Biochemist: The target is the copper chaperone PCu(A)C from Alphaproteobacteria: MLVAAGSFNLLADLESVYADAPPLSLGDQVQVENAYATSGPAASSTEVRFRLVNDSGTTVVLLGVSSRIAKNSRLVARIGALDTTELQSISVPAGEVLDLTTSHLWYELSPLRNKLEAGDAFELELNLVNSRVMTDVHVH

The starting minibinder is: QSFEFELSFDAFKKVMRATFGRNFDLEEEDDNVTVRDKETGETYRFKVPDDGVRLSGSEFFLFLLRL

Predicted complex (target, then binder):
């Protein structure tokens, strides 16, 4: 779980042992955190990164992502200084976090229907087989 | 419990080439592919459930984070 710098929001877990409380009493068992993308002109590509937090009791399979901002998406892995390959899916075990913000993996969305500028936002849909998770993506 | 990564067979071969250069042999079977490092003689076996290749998290890190 990403705690934003300068603030700590686990008070409910510390203040209420009973509760449904807290940030610890989760309604959603799979969450997306810190989703961002690179800026770029129309017809180019953007690199989308995020953290997928699997607080469910089961393995979650990330099959892909989609957005209205681009026609296609693919999961890319860097395998050398100038070399990349494509992945089909990633299985995320129960209780684990898939962190694309610090890894050699990212989603490439292309071609962009419109220019993306720093400060823009768009919706991203994650396909998790039996469910869909929506998140807003912040363009840097 | 570990992460699993699925690749197409073409993507998998690209990873093997990035790892071993041209110095490997690849043998396909019904449910597996075996890669032999021609320099050391070591072999690696991967599951091929359909048209893809499945790598465990440790295998993925081994082959993709070689620095």
């Amino acid at each position: 779980m990403l705690v934003a710098a300068g603030s700590f929001n686990l008070l409910a877990d510390l203040e209420s042992v009973y509760a449904d409380a807290p940030p610890l009493s989760l309604g959603d068992q799979v969450q997306v955190e810190n989703a961002y993308a690179t800026s770029g002109p129309a017809a180019s590509s953007t690199e989308v990164r995020f953290r997928l937090v699997n607080d469910s009791g089961t393995t979650v399979v990330l099959l892909g992502v989609s957005s209205r901002i681009a026609k296609n998406s693919r999961l890319v892995a860097r395998i050398g200084a100038l070399d990349t390959t494509e992945l089909q899916s990633i299985s995320v075990p129960a209780g684990e976090v898939l962190d694309l913000t610090t890894s050699h993996l990212w989603y490439e969305l292309s071609p962009l229907r419109n220019k993306l500028e720093a400060g823009d936002a768009f919706e991203l849909e994650l396909n998790l087989v039996n469910s869909r998770v929506m998140t807003d993506v912040h363009v840097h | 419990q570990s992460f699993e990564f699925e690749l197409s067979f073409d993507a998998f071969k690209k990873v093997m080439r990035a790892t071993f250069g041209r110095n490997f042999d690849l043998e396909e079977e019904d449910d597996n592919v075996t890669v032999r490092d021609k320099e050391t003689g070591e072999t690696y076996r991967f599951k091929v459930p359909d048209d893809g290749v499945r790598l465990s998290g440790s295998e993925f890190f081994l082959f993709l984070l070689r620095l």

Structural biologist: Every structure and outcome we discuss is a computational prediction, and none is an assay result.

Biochemist: What comes of changing the binder's glutamate 4 to lysine, lysine 14 to glutamate, alanine 18 to serine and phenylalanine 60 to glutamate?

Structural biologist: That is predicted to be very damaging, with no reliable bound arrangement, so the starting design remains the current lead. There, Lys14 and Ala18 rest against target Ile79, Lys14 forms a salt bridge with target Asp83, and Phe60 meets target Leu105. Charge reversal and lost hydrophobic packing may both contribute.

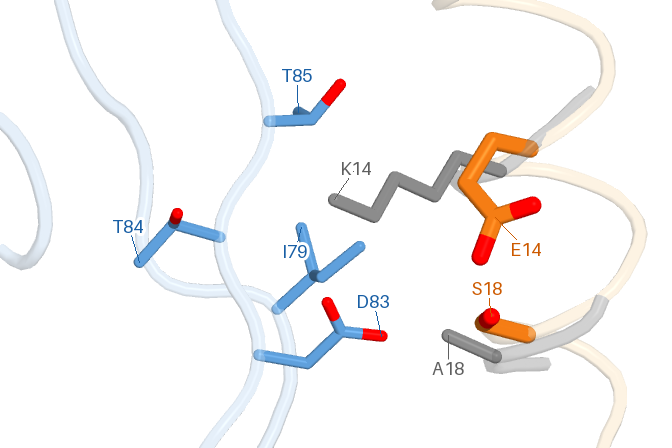
Lysine 14 to glutamate and alanine 18 to serine, overlaid on the starting pose near target Ile79 and Asp83, with old side chains gray, new ones orange and target residues blue. In every panel, a dashed line is a polar contact in that particular model; the discussion ignores those that don't recur across predictions.

Biochemist: And phenylalanine 3 to tryptophan, glutamate 6 to arginine and alanine 11 to glutamate?

Structural biologist: The modelled interaction gets stronger, making this the current lead. The larger ring at loop position 3 keeps its contacts, including target Val92, Pro93 and Leu98, and adds Ile90. Arg6 preserves the backbone pairing with the target strand. In the first helix, where alanine hardly reached, Glu11 hydrogen bonds to target Thr85 and the Glu86 backbone, despite the nearby like charge. The credit can't be divided.

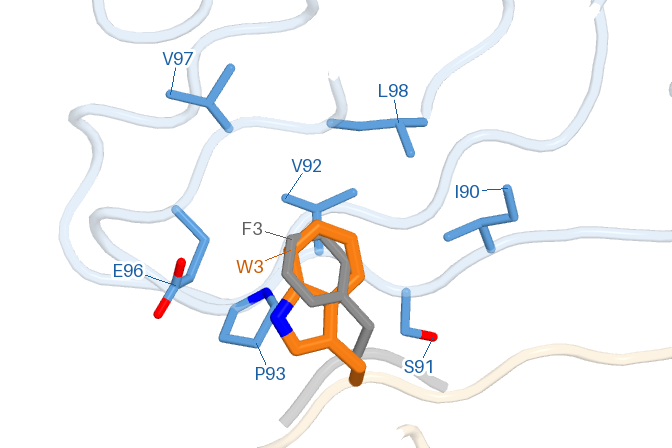
Phenylalanine 3 to tryptophan, near target Ile90, Val92 and Leu98.

Biochemist: What about leucine 7 to alanine with glutamate 11 to glutamine?

Structural biologist: The modelled interaction gets much weaker, and no convincing complex emerges. Alanine probably can't replace Leu7's packing from the first strand against target Leu87, while glutamine may alter Glu11's hydrogen bonds.

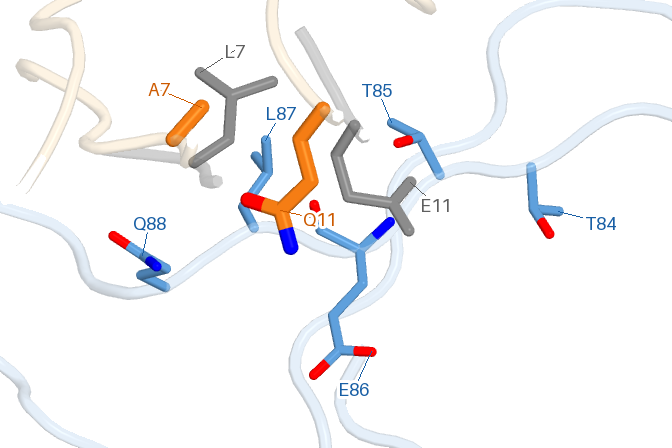
Leucine 7 to alanine and glutamate 11 to glutamine, near target Thr85 and Leu87.

Biochemist: Glutamate 4 to lysine with leucine 67 to alanine?

Structural biologist: The pair is predicted to be highly damaging. Lys4 keeps the backbone bond to target Ser91, but shortening the binder's terminal leucine removes its contact with target Ile79. Binder Trp3 also shifts off target Ile90 and Val92.

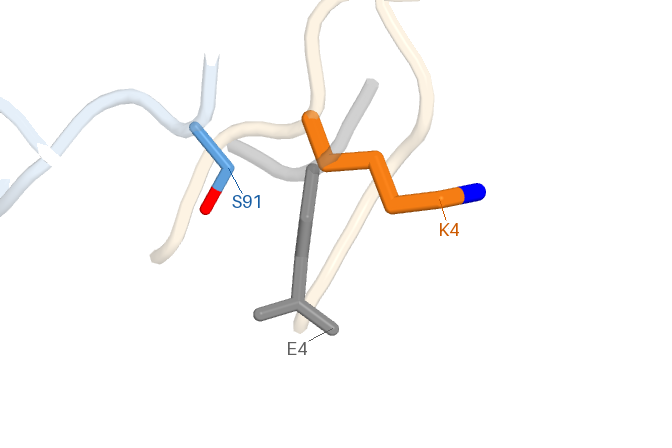
Glutamate 4 to lysine, beside target Ser91.

Biochemist: How about tryptophan 3 to tyrosine, arginine 6 to glutamate, glutamate 11 to alanine and leucine 62 to asparagine?

Structural biologist: This candidate's modelled interaction is far weaker. Tyr3 hydrogen bonds to target Glu96 and the Val97 backbone but leaves Ile90 and Leu98, and Ala11 gives up glutamate's hydrogen bonds. Glu6 maintains the strand pairing, and position 62 has no lasting target contact either way.

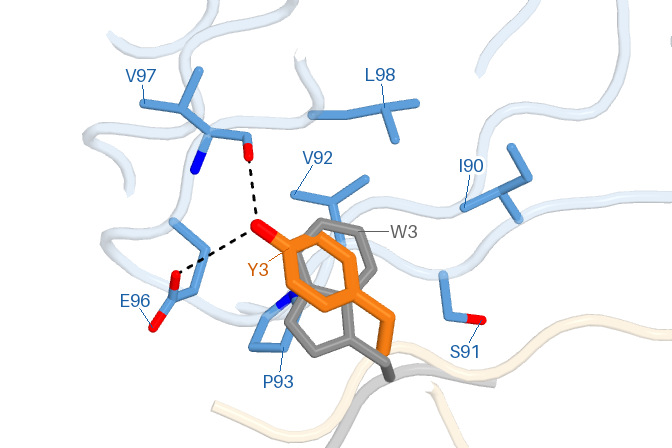
Tryptophan 3 to tyrosine, near target Ile90, Glu96 and Val97.

Biochemist: Glutamate 11 to lysine and leucine 67 to valine?

Structural biologist: They are predicted to be severely damaging, leaving the binder's placement uncertain. Lysine might seem a good partner for target Glu86, but its side chain can't accept hydrogen bonds as Glu11 does. Valine may also fall short of target Ile79, which Leu67 reaches.

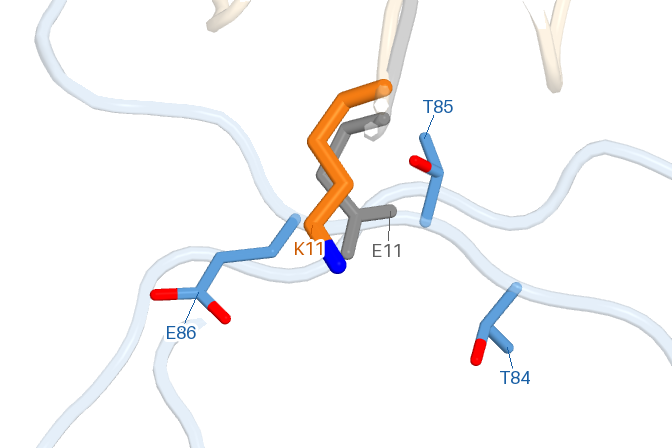
Glutamate 11 to lysine, near target Thr85 and Glu86.

Biochemist: What happens with glutamine 1 to glutamate, tryptophan 3 to methionine and glutamate 11 to glutamine?

Structural biologist: The modelled interaction weakens sharply. Of tryptophan's broad footprint, Met3 retains only target Val97 and Leu98, suggesting that a flexible chain substitutes poorly for the ring. Glu1 loses the hydrogen bond to target Thr59, and Gln11 trades target Thr85 for Gln88.

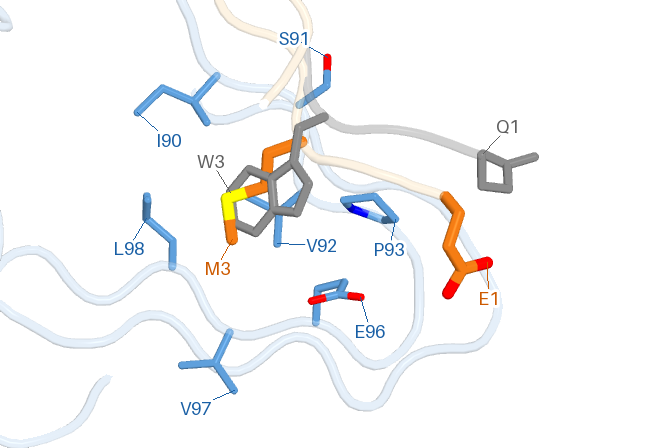
Tryptophan 3 to methionine and glutamine 1 to glutamate, near target Pro93 and Leu98.

Biochemist: Serine 2 to tyrosine, glutamate 4 to lysine and phenylalanine 60 to arginine?

Structural biologist: That set is predicted to be very damaging and gives no dependable docking. In the current lead, Ser2 only grazes the target, Glu4 bonds through its backbone, and Phe60, in the second helix, lies against target Leu87. Putting a charge on that hydrophobic spot is a plausible cause.

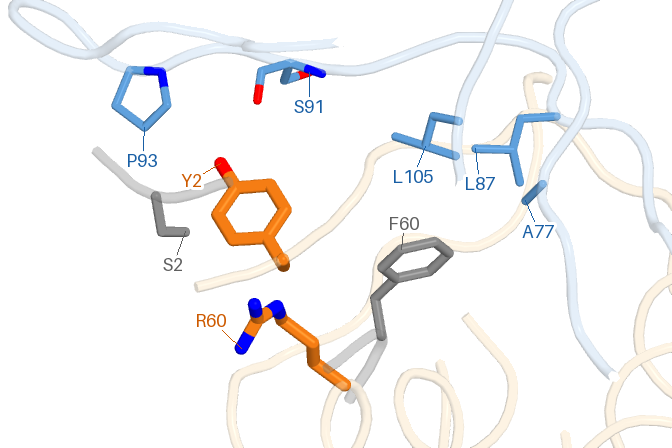
Phenylalanine 60 to arginine and serine 2 to tyrosine, overlaid on the lead's pose near target Leu87 and Pro93.

Biochemist: And phenylalanine 5 to isoleucine, leucine 7 to valine and glutamate 11 to alanine?

Structural biologist: A much weaker modelled interaction results. Val7 still touches target Leu87, but its strand neighbor at position 5 leaves target Ile90 for Leu87 too. Glu11's hydrogen bonds disappear, and binder Trp3 loses target Pro93 and Glu96.

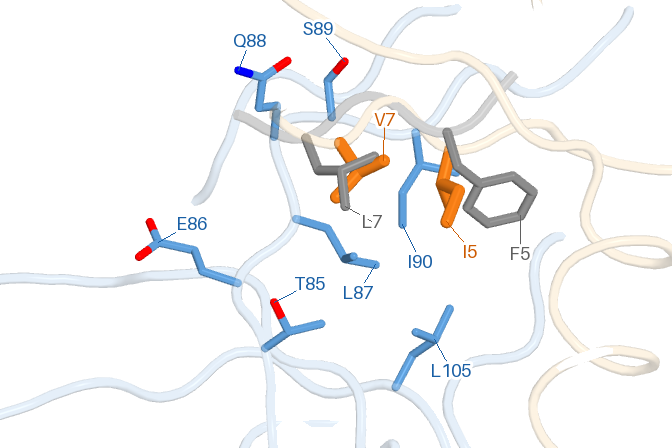
Phenylalanine 5 to isoleucine and leucine 7 to valine, near target Leu87 and Ile90.

Biochemist: Serine 2 to phenylalanine, tryptophan 3 to alanine and serine 8 to glutamine?

Structural biologist: These are predicted to be heavily damaging, with no trustworthy complex to inspect. Both serines make only glancing contact, so I suspect the removal of Trp3's ring from the target patch around Val92.

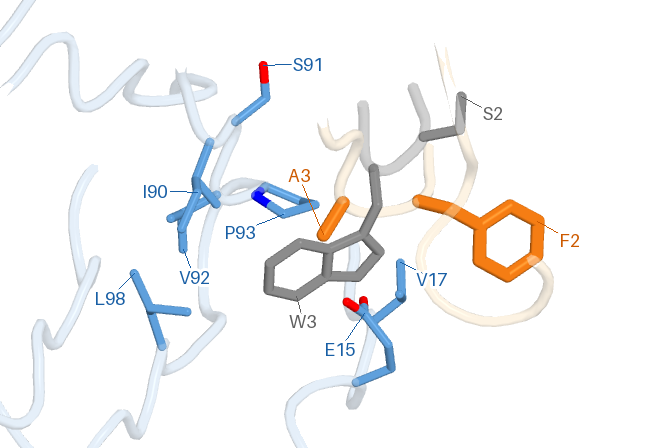
Tryptophan 3 to alanine and serine 2 to phenylalanine, near target Val92 and Pro93.

Biochemist: What about phenylalanine 5 to leucine, arginine 6 to glutamine and leucine 64 to glutamine?

Structural biologist: The modelled interaction gets far weaker. Leu5 still reaches target Ile90, Gln6 adds a hydrogen bond to target Gln88, and Gln64 bonds to target His104 and the Arg78 backbone. However, binder Trp3 loses target Pro93 and Glu96. New hydrogen bonds may not repay the cost of stripping water from polar groups.

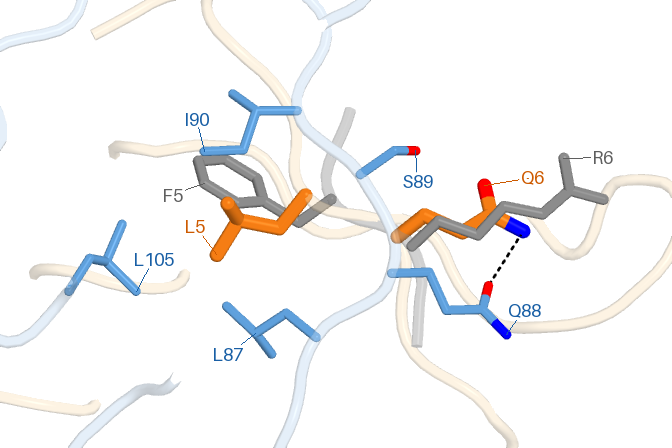
Arginine 6 to glutamine and phenylalanine 5 to leucine, near target Gln88 and Ile90.

Biochemist: Tryptophan 3 to glycine, leucine 7 to glutamine and lysine 14 to tryptophan?

Structural biologist: Together they are predicted to be very damaging, and the binder finds no clear position. Glycine removes the ring, glutamine puts a polar group where Leu7 meets target Leu87, and tryptophan replaces a lysine that bonds to the target's Thr84 backbone. Any could matter.

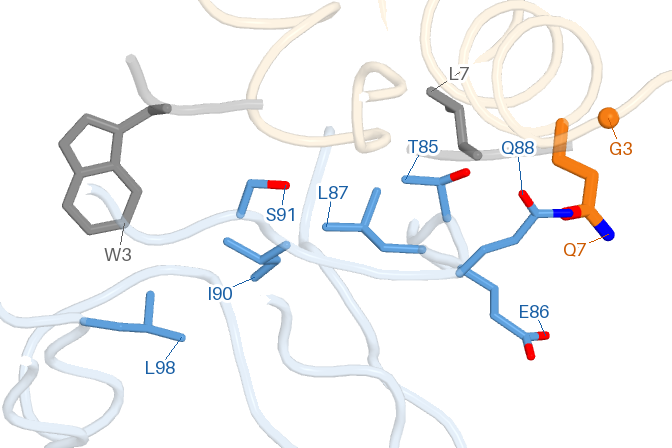
Tryptophan 3 to glycine and leucine 7 to glutamine, overlaid on the lead's pose near target Leu87 and Ile90.

Biochemist: How do glutamate 4 to valine, valine 15 to isoleucine, leucine 64 to phenylalanine and leucine 67 to arginine fare?

Structural biologist: They make the modelled interaction much weaker. Val4 and Ile15 preserve the earlier contacts, and Phe64 gains target Ile79 as Arg67 largely releases it. Binder Trp3 slips off target Ile90 and Val92, which may be the greater cost.

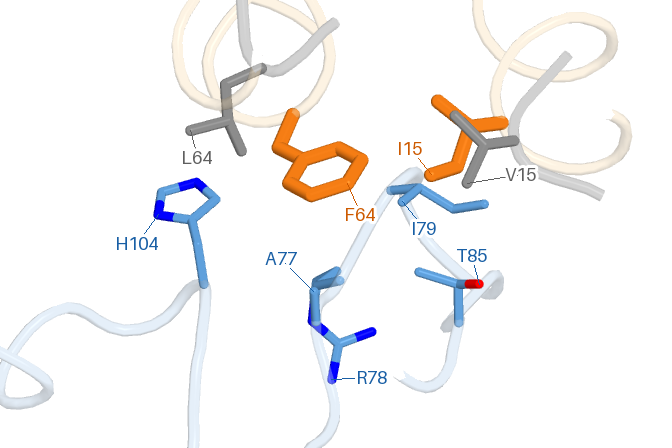
Leucine 64 to phenylalanine and valine 15 to isoleucine, near target Ile79 and Thr85.

Biochemist: Serine 8 to lysine with arginine 54 to serine?

Structural biologist: This candidate is predicted to be advantageous and becomes the current lead. Lysine's long chain extends from the first strand to lie against target Gln88, which serine only brushed. Target Leu87 gains binder Phe5 and loses Phe60. Position 54 makes no consistent target contact, though an indirect contribution remains possible.

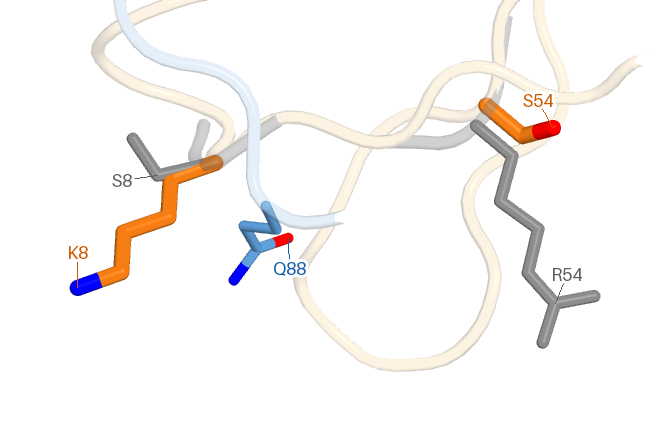
Serine 8 to lysine and arginine 54 to serine, with target Gln88.

Biochemist: Serine 2 to glycine with glutamate 4 to valine?

Structural biologist: The modelled interaction gets weaker, so neither edit is kept. Val4 adds packing against target Ser91 and position 2 remains peripheral, so the contacts don't explain it. Glycine might make the loop before binder Trp3 too flexible.

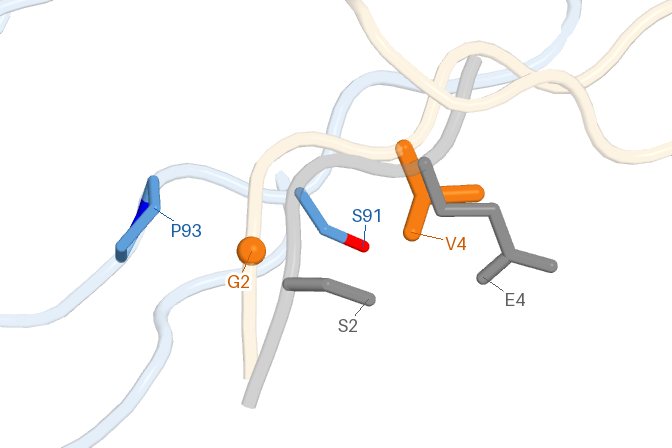
Glutamate 4 to valine and serine 2 to glycine near target Ser91 and Pro93, with the lead overlaid on the candidate's pose.

Biochemist: And arginine 6 to histidine, leucine 7 to valine, glutamate 11 to leucine and leucine 64 to isoleucine?

Structural biologist: That combination is predicted to be severely damaging, without a credible bound structure. Leucine can't reproduce Glu11's side-chain hydrogen bonds, and isoleucine's different branching may disturb Leu64's fit against target Ile79. The strand edits could contribute too.

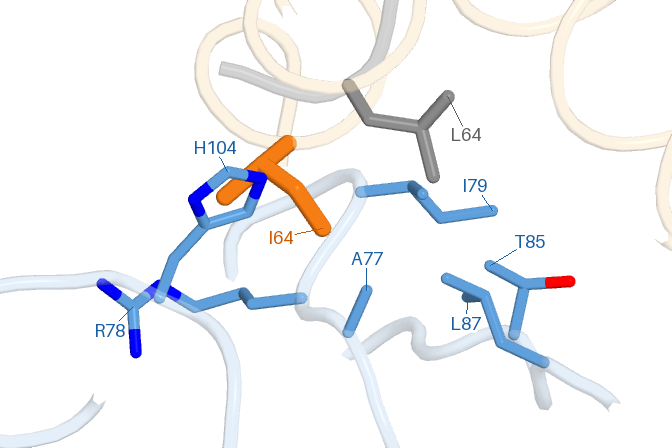
Leucine 64 to isoleucine, overlaid on the lead's pose near target Ile79 and His104.

Biochemist: What about glutamate 4 to valine, glutamate 27 to valine, glycine 52 to isoleucine and arginine 66 to glycine?

Structural biologist: The modelled interaction gets stronger, and all four edits enter the current lead. Val4 nestles against target Ser91, and binder Arg6 gains hydrogen bonds to target Ser89 and Ser91. Val27 has no stable target contact, Ile52 merely skims target Gln88, and Gly66 gives up a bond to the target's Ile79 backbone. Val4 also appears in rejected candidates, so it can't simply take the credit.

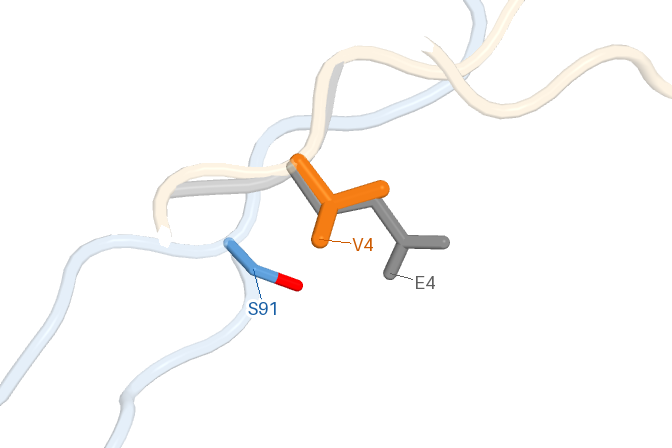
Glutamate 4 to valine, beside target Ser91.

Biochemist: Lysine 8 to threonine with isoleucine 52 to serine?

Structural biologist: The pair is predicted to be highly damaging. Thr8 still meets target Gln88, and Ser52 loses only a marginal contact. Farther away, binder Trp3 leaves target Ile90, Val92 and Pro93, a shift the local contacts don't explain.

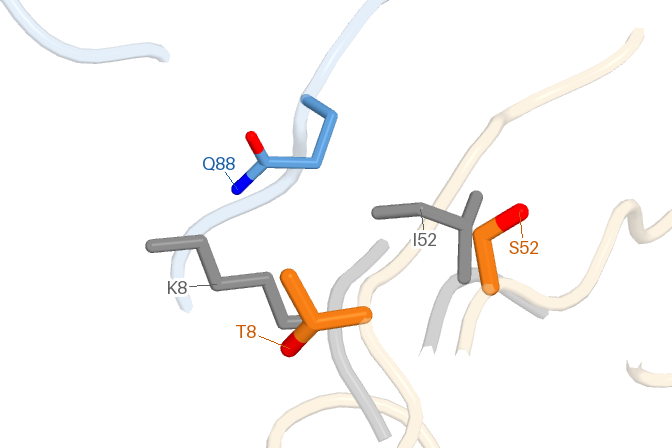
Lysine 8 to threonine and isoleucine 52 to serine, near target Gln88.

Biochemist: And proline 49 to asparagine?

Structural biologist: This edit is predicted to be advantageous and is kept. Neither residue at this strand position holds a contact with the target, so the reason is unclear. Asparagine restores the backbone NH that proline lacks, which might suit the binder's own sheet.

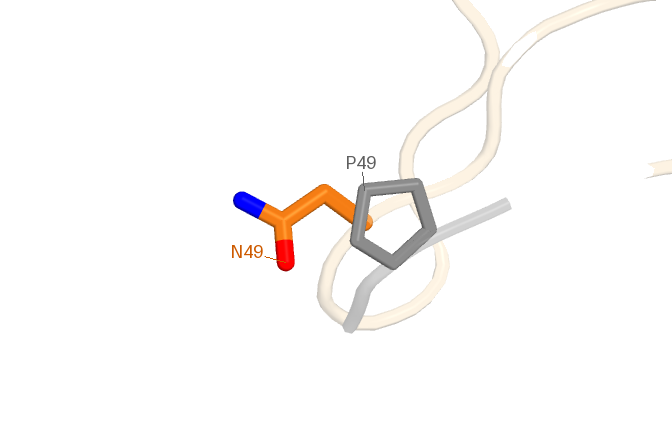
Proline 49 to asparagine, with no target residue close enough to draw.

Biochemist: Which design comes out best overall?

Structural biologist: That latest candidate, with a confidently predicted interface and a far stronger modelled interaction than the start. It carries the new Trp3, Val4, Arg6, Lys8, Glu11, Val27, Asn49, Ile52, Ser54 and Gly66: QSWVFRLKFDEFKKVMRATFGRNFDLVEEDDNVTVRDKETGETYRFKVNDDIVSLSGSEFFLFLLGL

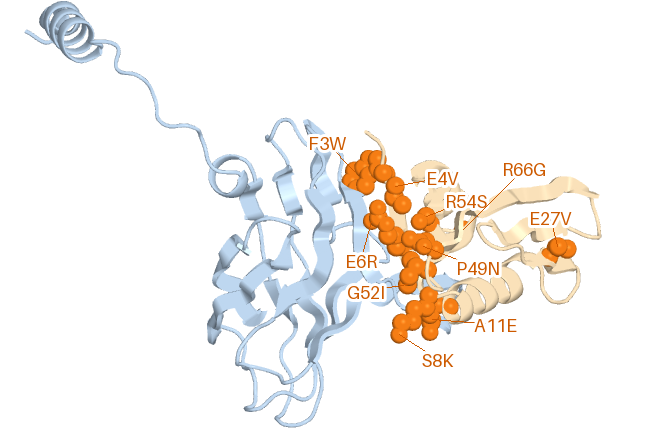
The whole final complex, with the target pale blue, the binder pale orange and side chains that differ from the start as orange spheres.

Biochemist: So what does this target want from a binder?

Structural biologist: The predictions favor a strand whose backbone at positions 4 and 6 pairs with target Gln88, Ser89 and Ser91, preceded by a broad aromatic, Trp3, covering target Ile90, Val92, Pro93 and Leu98. Along that strand, they favor hydrophobic Phe5 and Leu7 against target Ile90 and Leu87, Arg6 bonding to the target serines, and the long Lys8 against target Gln88.

From the helices, they favor a hydrogen bond acceptor, Glu11, at target Thr85 and Glu86, and a positive Lys14 beside target Asp83. Nonpolar Val15, Ala18 and Leu64 surround target Ile79, while Phe60 meets target Leu87 and Leu65 meets target His104.

They disfavor shrinking Trp3 or Leu7, replacing Glu11 or Lys14, and putting lysine at 4 or a charge at 60. Those edits all come in combinations, so each warning is an inference. Extra hydrogen bonds don't appear to make up for lost packing around Trp3.